A binder for this site has to satisfy an awkward mixture: strand backbone that needs hydrogen-bond partners, greasy side chains that favor burial, and charged groups that are costly to strip of water. The target is a PDZ domain-containing protein from Gammaproteobacteria, and the binder is a nanobody. All structures and binding effects here are inferred by computation, not seen in experiments.

Target sequence: PRENPVVSALGLQLSGVTAELRQRYRLRDDARGVIVTQVDPNSRAAERRVQAGDVILEVQNEAVNSPAEVTRRIDALKAEGRN

Starting nanobody: QVQLVESGGGLVQAGGSLRLSCAASGRTSRIRGMGWFRQAQGKEREFVATIILIFGFKYYTNSVKGRFTISRDDATNTVYLQMNSLKPEDTAIYYCAADGSRYYSSRMSISEVDYWGQGTQVTVSS

The predicted pose of the binder on its target:
């Protein structure tokens, strides 16, 4: 299914993990969370060598299950300062 | 694969300060987080602080909050631990730790550490 989100503030294209994506990216069988599907080559994330196939499980000790949730939590942390 | 080299340990009086450094070398491209654990004589190794590289999140164990600061130099793959207001209870071997997992979580647990440094002794005298 086409549920690819718009690139986030980190220069990443994110998607919720699905069975198709687990197969495509050879993830472990129980993988969940939010997978990176594309990285802007000019972004901070590319400098840190984030790659398509990387999976975000949590932000601030809270599980994330959608790209919007990841984006909101990261944006909130940048705005408020975080631990 | 990845080598972590700590420095900056030593003997200091209570109330004093030390700055630890950890330089990462080798195949560092997949390191997600770096941090510090410590082990006092006769005790289990315990989490001190971590920084998540892509997000910049910093996490500290409660006993060091307000006294220790973790920071990072992006250009050199070096992580620092600034330790202020040191107490005798902070005496331990401090180990640099790195996690190279493609699965990102908020902080590093000891069972998920992929790379350890050799440790640097910090001794705080009363």
């Amino acid at each position: 299914p086409r549920e690819n989100p718009v690139v986030s503030a980190l220069g990443l294209q994110l998607s919720g993990v699905t069975a198709e994506l687990r197969q495509r990216y050879r993830l472990r069988d129980d993988a969940r969370g939010v997978i990176v599907t594309q990285v802007d080559p000019n972004s901070r994330a590319a400098e840190r060598r984030v790659q398509a196939g990387d999976v975000i499980l949590e932000v601030q000790n809270e599980a994330v299950n959608s790209p919007a949730e990841v984006t909101r939590r990261i944006d909130a942390l940048k705005a408020e300062g975080r631990n | 694969q990845v080598q972590l080299v700590e420095s900056g340990g030593g003997l200091v009086q209570a109330g004093g300060s030390l700055r630890l450094s950890c330089a990462a070398s080798g195949r560092t491209s997949r390191i997600r987080g770096m941090g510090w654990f410590r082990q006092a004589q006769g005790k289990e190794r315990e989490f001190v602080a971590t920084i998540i590289l892509i997000f910049g999140f910093k996490y500290y164990t409660n006993s060091v909050k307000g006294r220790f600061t973790i920071s990072r130099d992006d250009a050199t793959n070096t992580v620092y631990l600034q330790m202020n207001s040191l107490k005798p209870e902070d005496t331990a071997i401090y180990y640099c730790a790195a996690d190279g997992s493609r699965y990102y979580s908020s902080r590093m647990s000891i069972s998920e550490v992929d790379y350890w440094g050799q440790g640097t002794q910090v001794t705080v005298s009363s």

Numbering is sequential along each chain and follows no antibody scheme. Initially, the nanobody's CDR3 loop runs along the target from G53 to N61, while its CDR2 meets hydrophobic target residues including V50, I56 and I74. Each variant is made from, and compared with, the baseline, meaning the best design so far. Changes are always in the nanobody.

## Variant 1: positions 54, 103 and 105

The changes are I54→T, Y103→F and S105→Q. In the baseline, I54 rests on target V50 and S105 on target E58. Y103 lies against target R28, V55 and L57 and hydrogen-bonds to the R28 backbone.

The variant comes out behind in the prediction. T54 adds contact with target R48, and Q105 with target L57, but F103 touches only target L27 and V55. Removing the tyrosine hydroxyl, and its hydrogen bond, is a plausible cause.

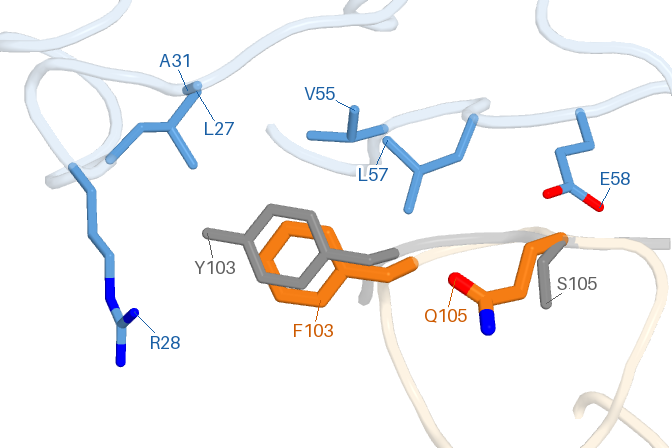
Y103→F and S105→Q near target R28, V55, L57 and E58, with old side chains gray, new ones orange and target residues blue. The close-ups each come from a single predicted structure, whose polar contacts are dashed; the description keeps to bonds found in a majority of the models.

## Variant 2: positions 30, 57 and 106

Next come R30→T, F57→I and S106→I. R30 hydrogen-bonds to target Q51, and F57 covers target V59 and L77. S106 hydrogen-bonds to target E58 and the backbone of Q60 and N61.

The modelled interface deteriorates sharply, leaving no reliable pose from which to read contacts. Isoleucine cannot replace serine's side-chain hydrogen bonds, though the other changes may also contribute.

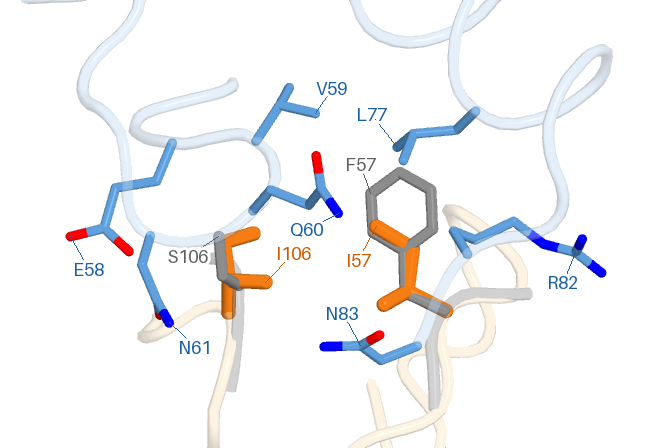
S106→I and F57→I, laid onto the earlier pose, near target E58, Q60, N61 and L77.

## Variant 3: positions 29, 103 and 107

Here Y103→N shortens the residue lying across target R28, V55 and L57. It comes with S29→G, where serine touches target R49, and R107→F, where arginine grazes target N61.

This design is predicted to bind far worse, and its placement is uncertain. Asparagine probably offers too little surface to replace the ring.

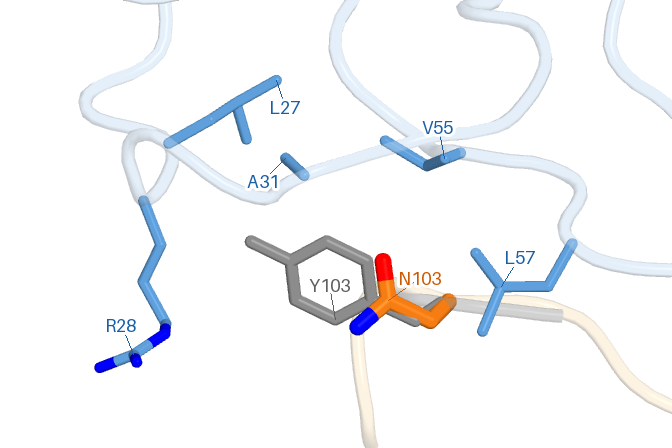
Y103→N beside target R28, V55 and L57.

## Variant 4: positions 57 and 104

F57→N and Y104→N replace two aromatic residues. F57 contacts target V59 and L77. Y104 leans on and hydrogen-bonds to target D54, while its backbone pairs with target V55, L57 and E58.

The pair falls far behind in the prediction, with no trustworthy pose. Asparagine retains the backbone groups, but the tyrosine side chain may help hold them in register.

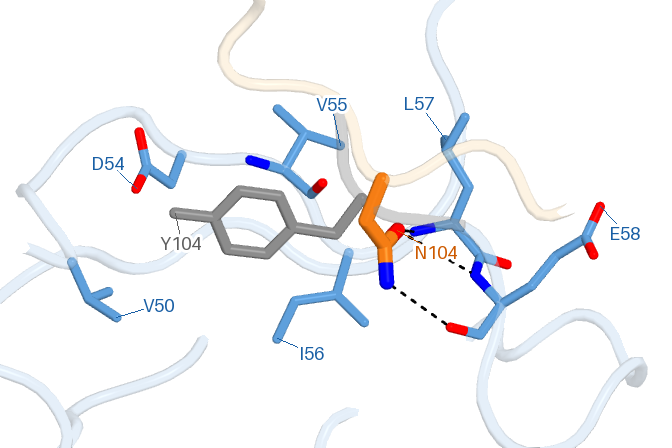
Y104→N near target D54, V55, L57 and E58.

## Variant 5: positions 57, 59 and 103

F57→N now accompanies Y59→L and Y103→R. F57 sits on target V59 and L77, Y59 brushes target Q60, and Y103 bonds to the backbone of target R28.

Predicted binding is much worse, and no dependable complex emerges. Arginine at 103 would bring positive charge near target R28 while giving up the ring, a likely double cost.

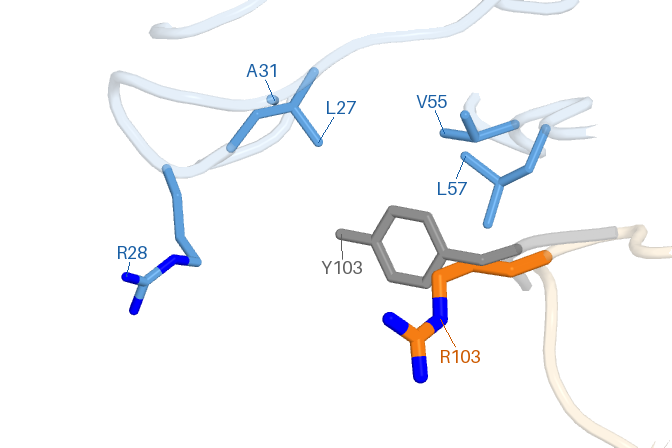
Y103→R near target R28, V55 and L57.

## Variant 6: positions 58, 105 and 112

This variant combines K58→I, S105→R and E112→G. K58 only skims target N83, S105 touches target E58, and E112 has no steady partner.

The modelled interface improves, and all three changes enter the baseline. R105 lies along target L57 and forms a salt bridge with E58, suiting both its hydrocarbon stem and its charged tip. Since the new I58 and G112 make no steady contact, arginine is the likeliest contributor, although it is not tested alone.

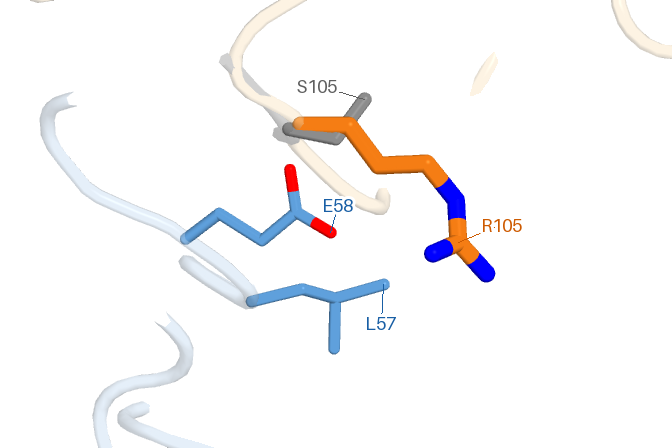
S105→R beside target L57 and E58.

## Variant 7: positions 59, 103 and 106

The changes are Y59→A, Y103→S and S106→P. In this baseline, Y59 and S106 both contact target Q60 and N61, and Y103 still spans target R28, V55 and L57.

The variant comes out far behind in the prediction, and the pose shifts. A59 hardly reaches target N61, S103 keeps only target L57, and P106 touches target E58 without hydrogen bonding. Proline lacks both serine's hydroxyl and its backbone NH. Nanobody R102 also loses its bonds to target Y25 and G53, suggesting that the disturbance spreads along CDR3.

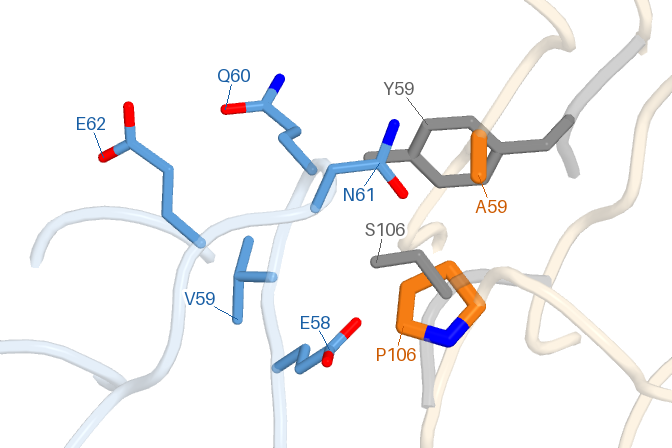
S106→P and Y59→A near target E58, Q60 and N61.

## Variant 8: positions 55, 103 and 105

F55→W enlarges a ring nestled among target L10, L12, I56 and I74. Y103→V alters the partner of target R28, and R105→G removes the side chain paired with target E58.

The modelled interface deteriorates badly, with no credible pose. Tryptophan may crowd the hydrophobic patch, but the two CDR3 losses could explain the result on their own.

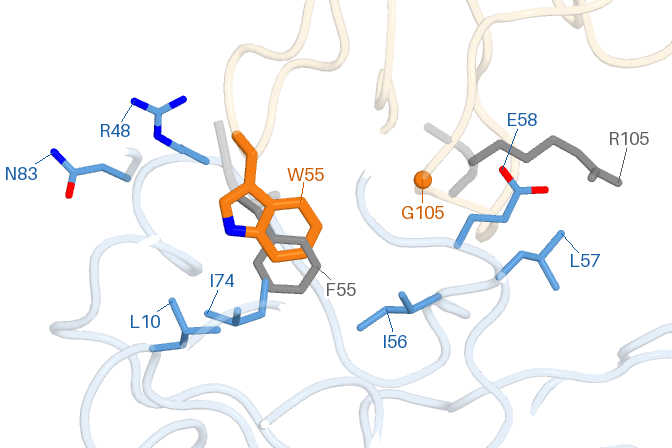
F55→W and R105→G near target L10, I56, E58 and I74.

## Variant 9: positions 54, 59 and 105

I54→L, Y59→M and R105→K alter residues that contact target V50, target Q60 and N61, and target L57 and E58, respectively.

Predicted binding is about the same, so the baseline stays. L54 adds target I56, M59 keeps only target N61, and K105 retains the packing without the salt bridge. Either gains offset losses or that bridge matters less than it first appears.

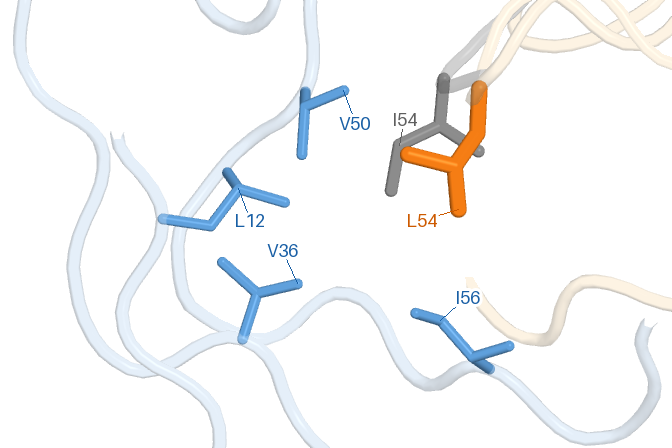
I54→L among target L12, V50 and I56.

## Variant 10: positions 54, 57 and 58

This set is I54→M, F57→S and I58→V. I54 touches target V50, F57 now rests on target I74 and L77, and I58 has no regular contact.

The prediction barely moves, and nothing is carried forward. M54 adds target I56 and a backbone hydrogen bond to target R48. S57 keeps target L77, and V58 meets target R82. The ring at 57 seems dispensable, at least alongside these new contacts.

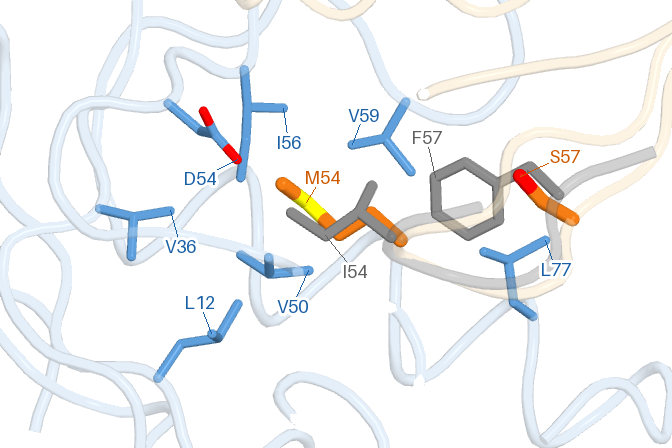
I54→M and F57→S near target V50, I56 and L77.

## Variant 11: positions 57, 102 and 105

R102→G removes a side chain that hydrogen-bonds to the backbone of target Y25 and G53. With it come F57→H, at target I74 and L77, and R105→Q, at target L57 and E58.

The design is predicted to bind much worse and cannot be placed with confidence. Glycine sacrifices arginine's hydrogen bonds, and its flexibility may loosen the backbone pairing with target V55.

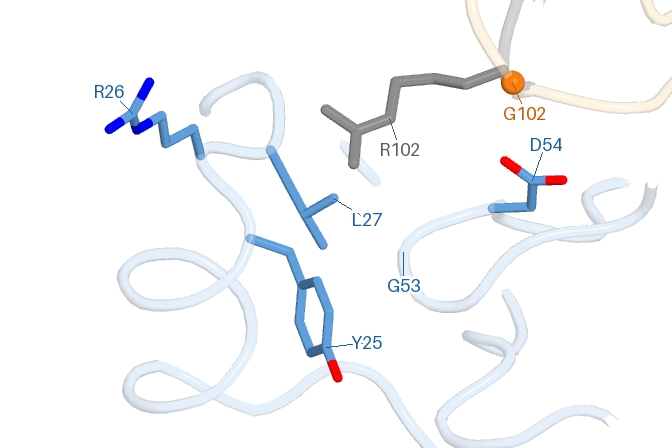
R102→G near target Y25, R26 and G53.

## Variant 12: positions 103, 105 and 106

Y103→D, R105→F and S106→R all fall in CDR3. The old residues hydrogen-bond to the target R28 backbone, pair with target E58, and bond to the target Q60 and N61 backbone, respectively.

This combination lands far behind in the prediction, without a convincing pose. Aspartate probably suits target V55 and L57 poorly, and arginine may be too bulky for serine's place.

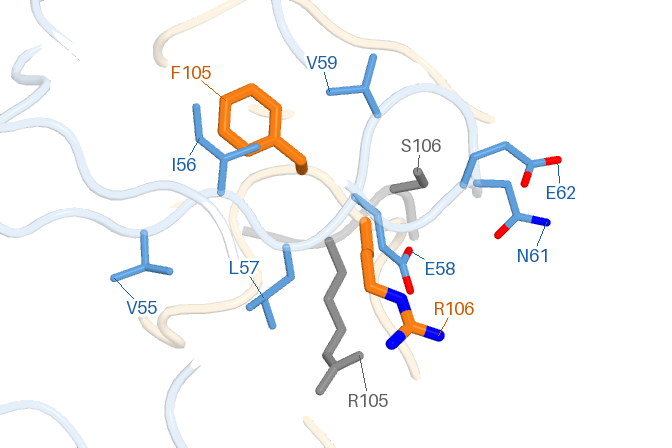
R105→F and S106→R, laid onto the earlier pose, near target L57, E58 and N61.

## Variant 13: positions 57 and 58

F57→S returns, this time with I58→A. F57 lies on target I74 and L77, while I58 makes no lasting contact.

The modelled interface holds roughly level, and the baseline is kept. S57 and A58 merely graze target L77 and R82, while nanobody F55 picks up target V59. This tolerance suggests that earlier setbacks involving position 57 owe more to the accompanying changes.

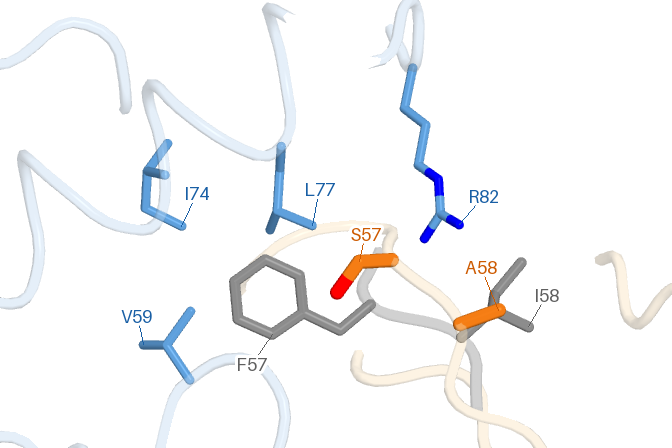
F57→S and I58→A near target I74, L77 and R82.

## Variant 14: positions 55, 57 and 59

The changes are F55→L, F57→Y and Y59→D. F55 contacts target L10, L12, I56 and I74; F57, target I74 and L77; and Y59, target Q60 and N61.

The variant is predicted to bind about as well as the baseline, which remains. L55 keeps target I56 and I74, Y57 touches target Q60 and L77, and D59 has no steady partner. CDR2 appears forgiving of some lost packing.

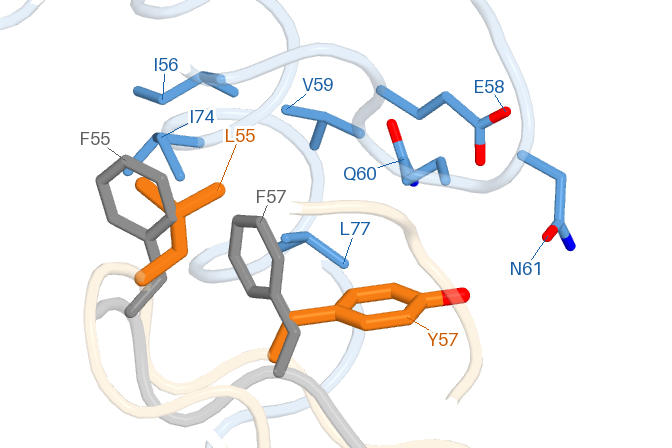
F55→L and F57→Y near target I56, Q60, I74 and L77.

## Variant 15: positions 29, 54 and 58

S29→F, I54→L and I58→T come together. S29 touches target R49, I54 touches target V50, and I58 lacks a steady contact.

The variant comes out ahead in the prediction and becomes the baseline. F29 scarcely meets target R49, but L54 reaches target L12, V50 and I56. The backbones of nanobody T58 and F55 gain hydrogen bonds to target Q60 and R48, respectively. CDR2 may be seated better, although variant 9 cautions against crediting leucine alone.

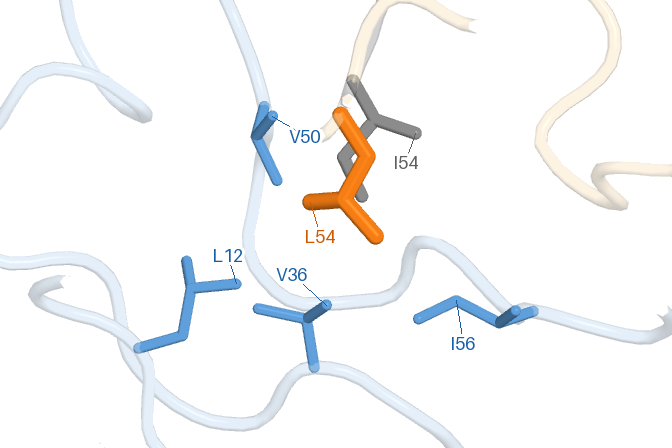
I54→L beside target L12, V50 and I56.

## Variant 16: positions 33 and 53

Here the changes are G33→T and L53→R. G33 has no steady target contact, and L53 lies against target R48.

The modelled interface improves, and both changes are kept. T33 stays clear of the target, while R53 packs against target R48 and R49. Arginines can stack despite their like charge, but a few contacts vanish elsewhere, including nanobody L54's with target L12. The contacts do not clearly explain the gain.

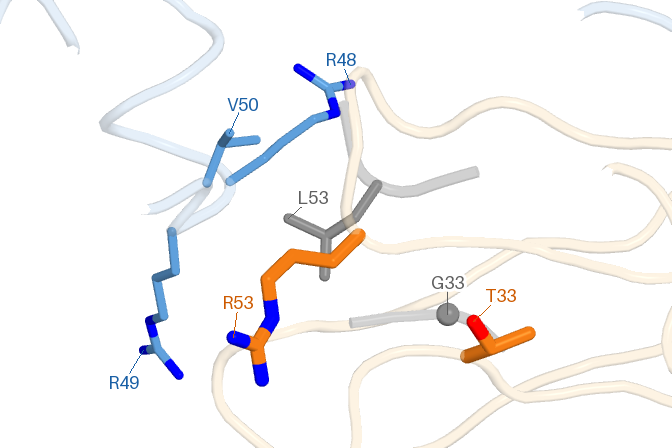
L53→R and G33→T near target R48, R49 and V50.

## What this target wants

The best design is variant 16, which carries S29→F, G33→T, I54→L, L53→R, K58→T, S105→R and E112→G. It is predicted to bind far better than the start, with a confidently modelled interface.

Final nanobody: QVQLVESGGGLVQAGGSLRLSCAASGRTFRIRTMGWFRQAQGKEREFVATIIRLFGFTYYTNSVKGRFTISRDDATNTVYLQMNSLKPEDTAIYYCAADGSRYYRSRMSISGVDYWGQGTQVTVSS

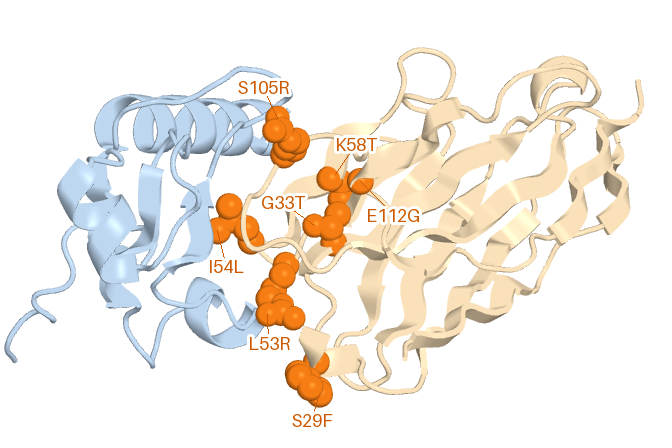
The whole final complex, with the target pale blue, the nanobody pale orange and side chains that differ from the start as orange spheres.

The predictions favor preserving CDR3's backbone pairing with target V55, L57 and E58, and the side chains around it. These are nanobody R102 for the backbone near target Y25, Y103 for target R28, V55 and L57, Y104 for target D54, and the small, hydrogen-bonding S106 for target Q60 and N61. Every variant altering one of these falls behind, although none isolates a single change. At nanobody position 105, a long, positive side chain suits target L57 and E58.

In CDR2, the models favor hydrophobic residues at 54 and 55, facing target V50, I56 and I74, and accept arginine at 53. Positions 57 to 59 allow more variety. What they argue against is removing the CDR3 tyrosines, stripping the side chain from R102, or putting proline or a bulky residue at 106.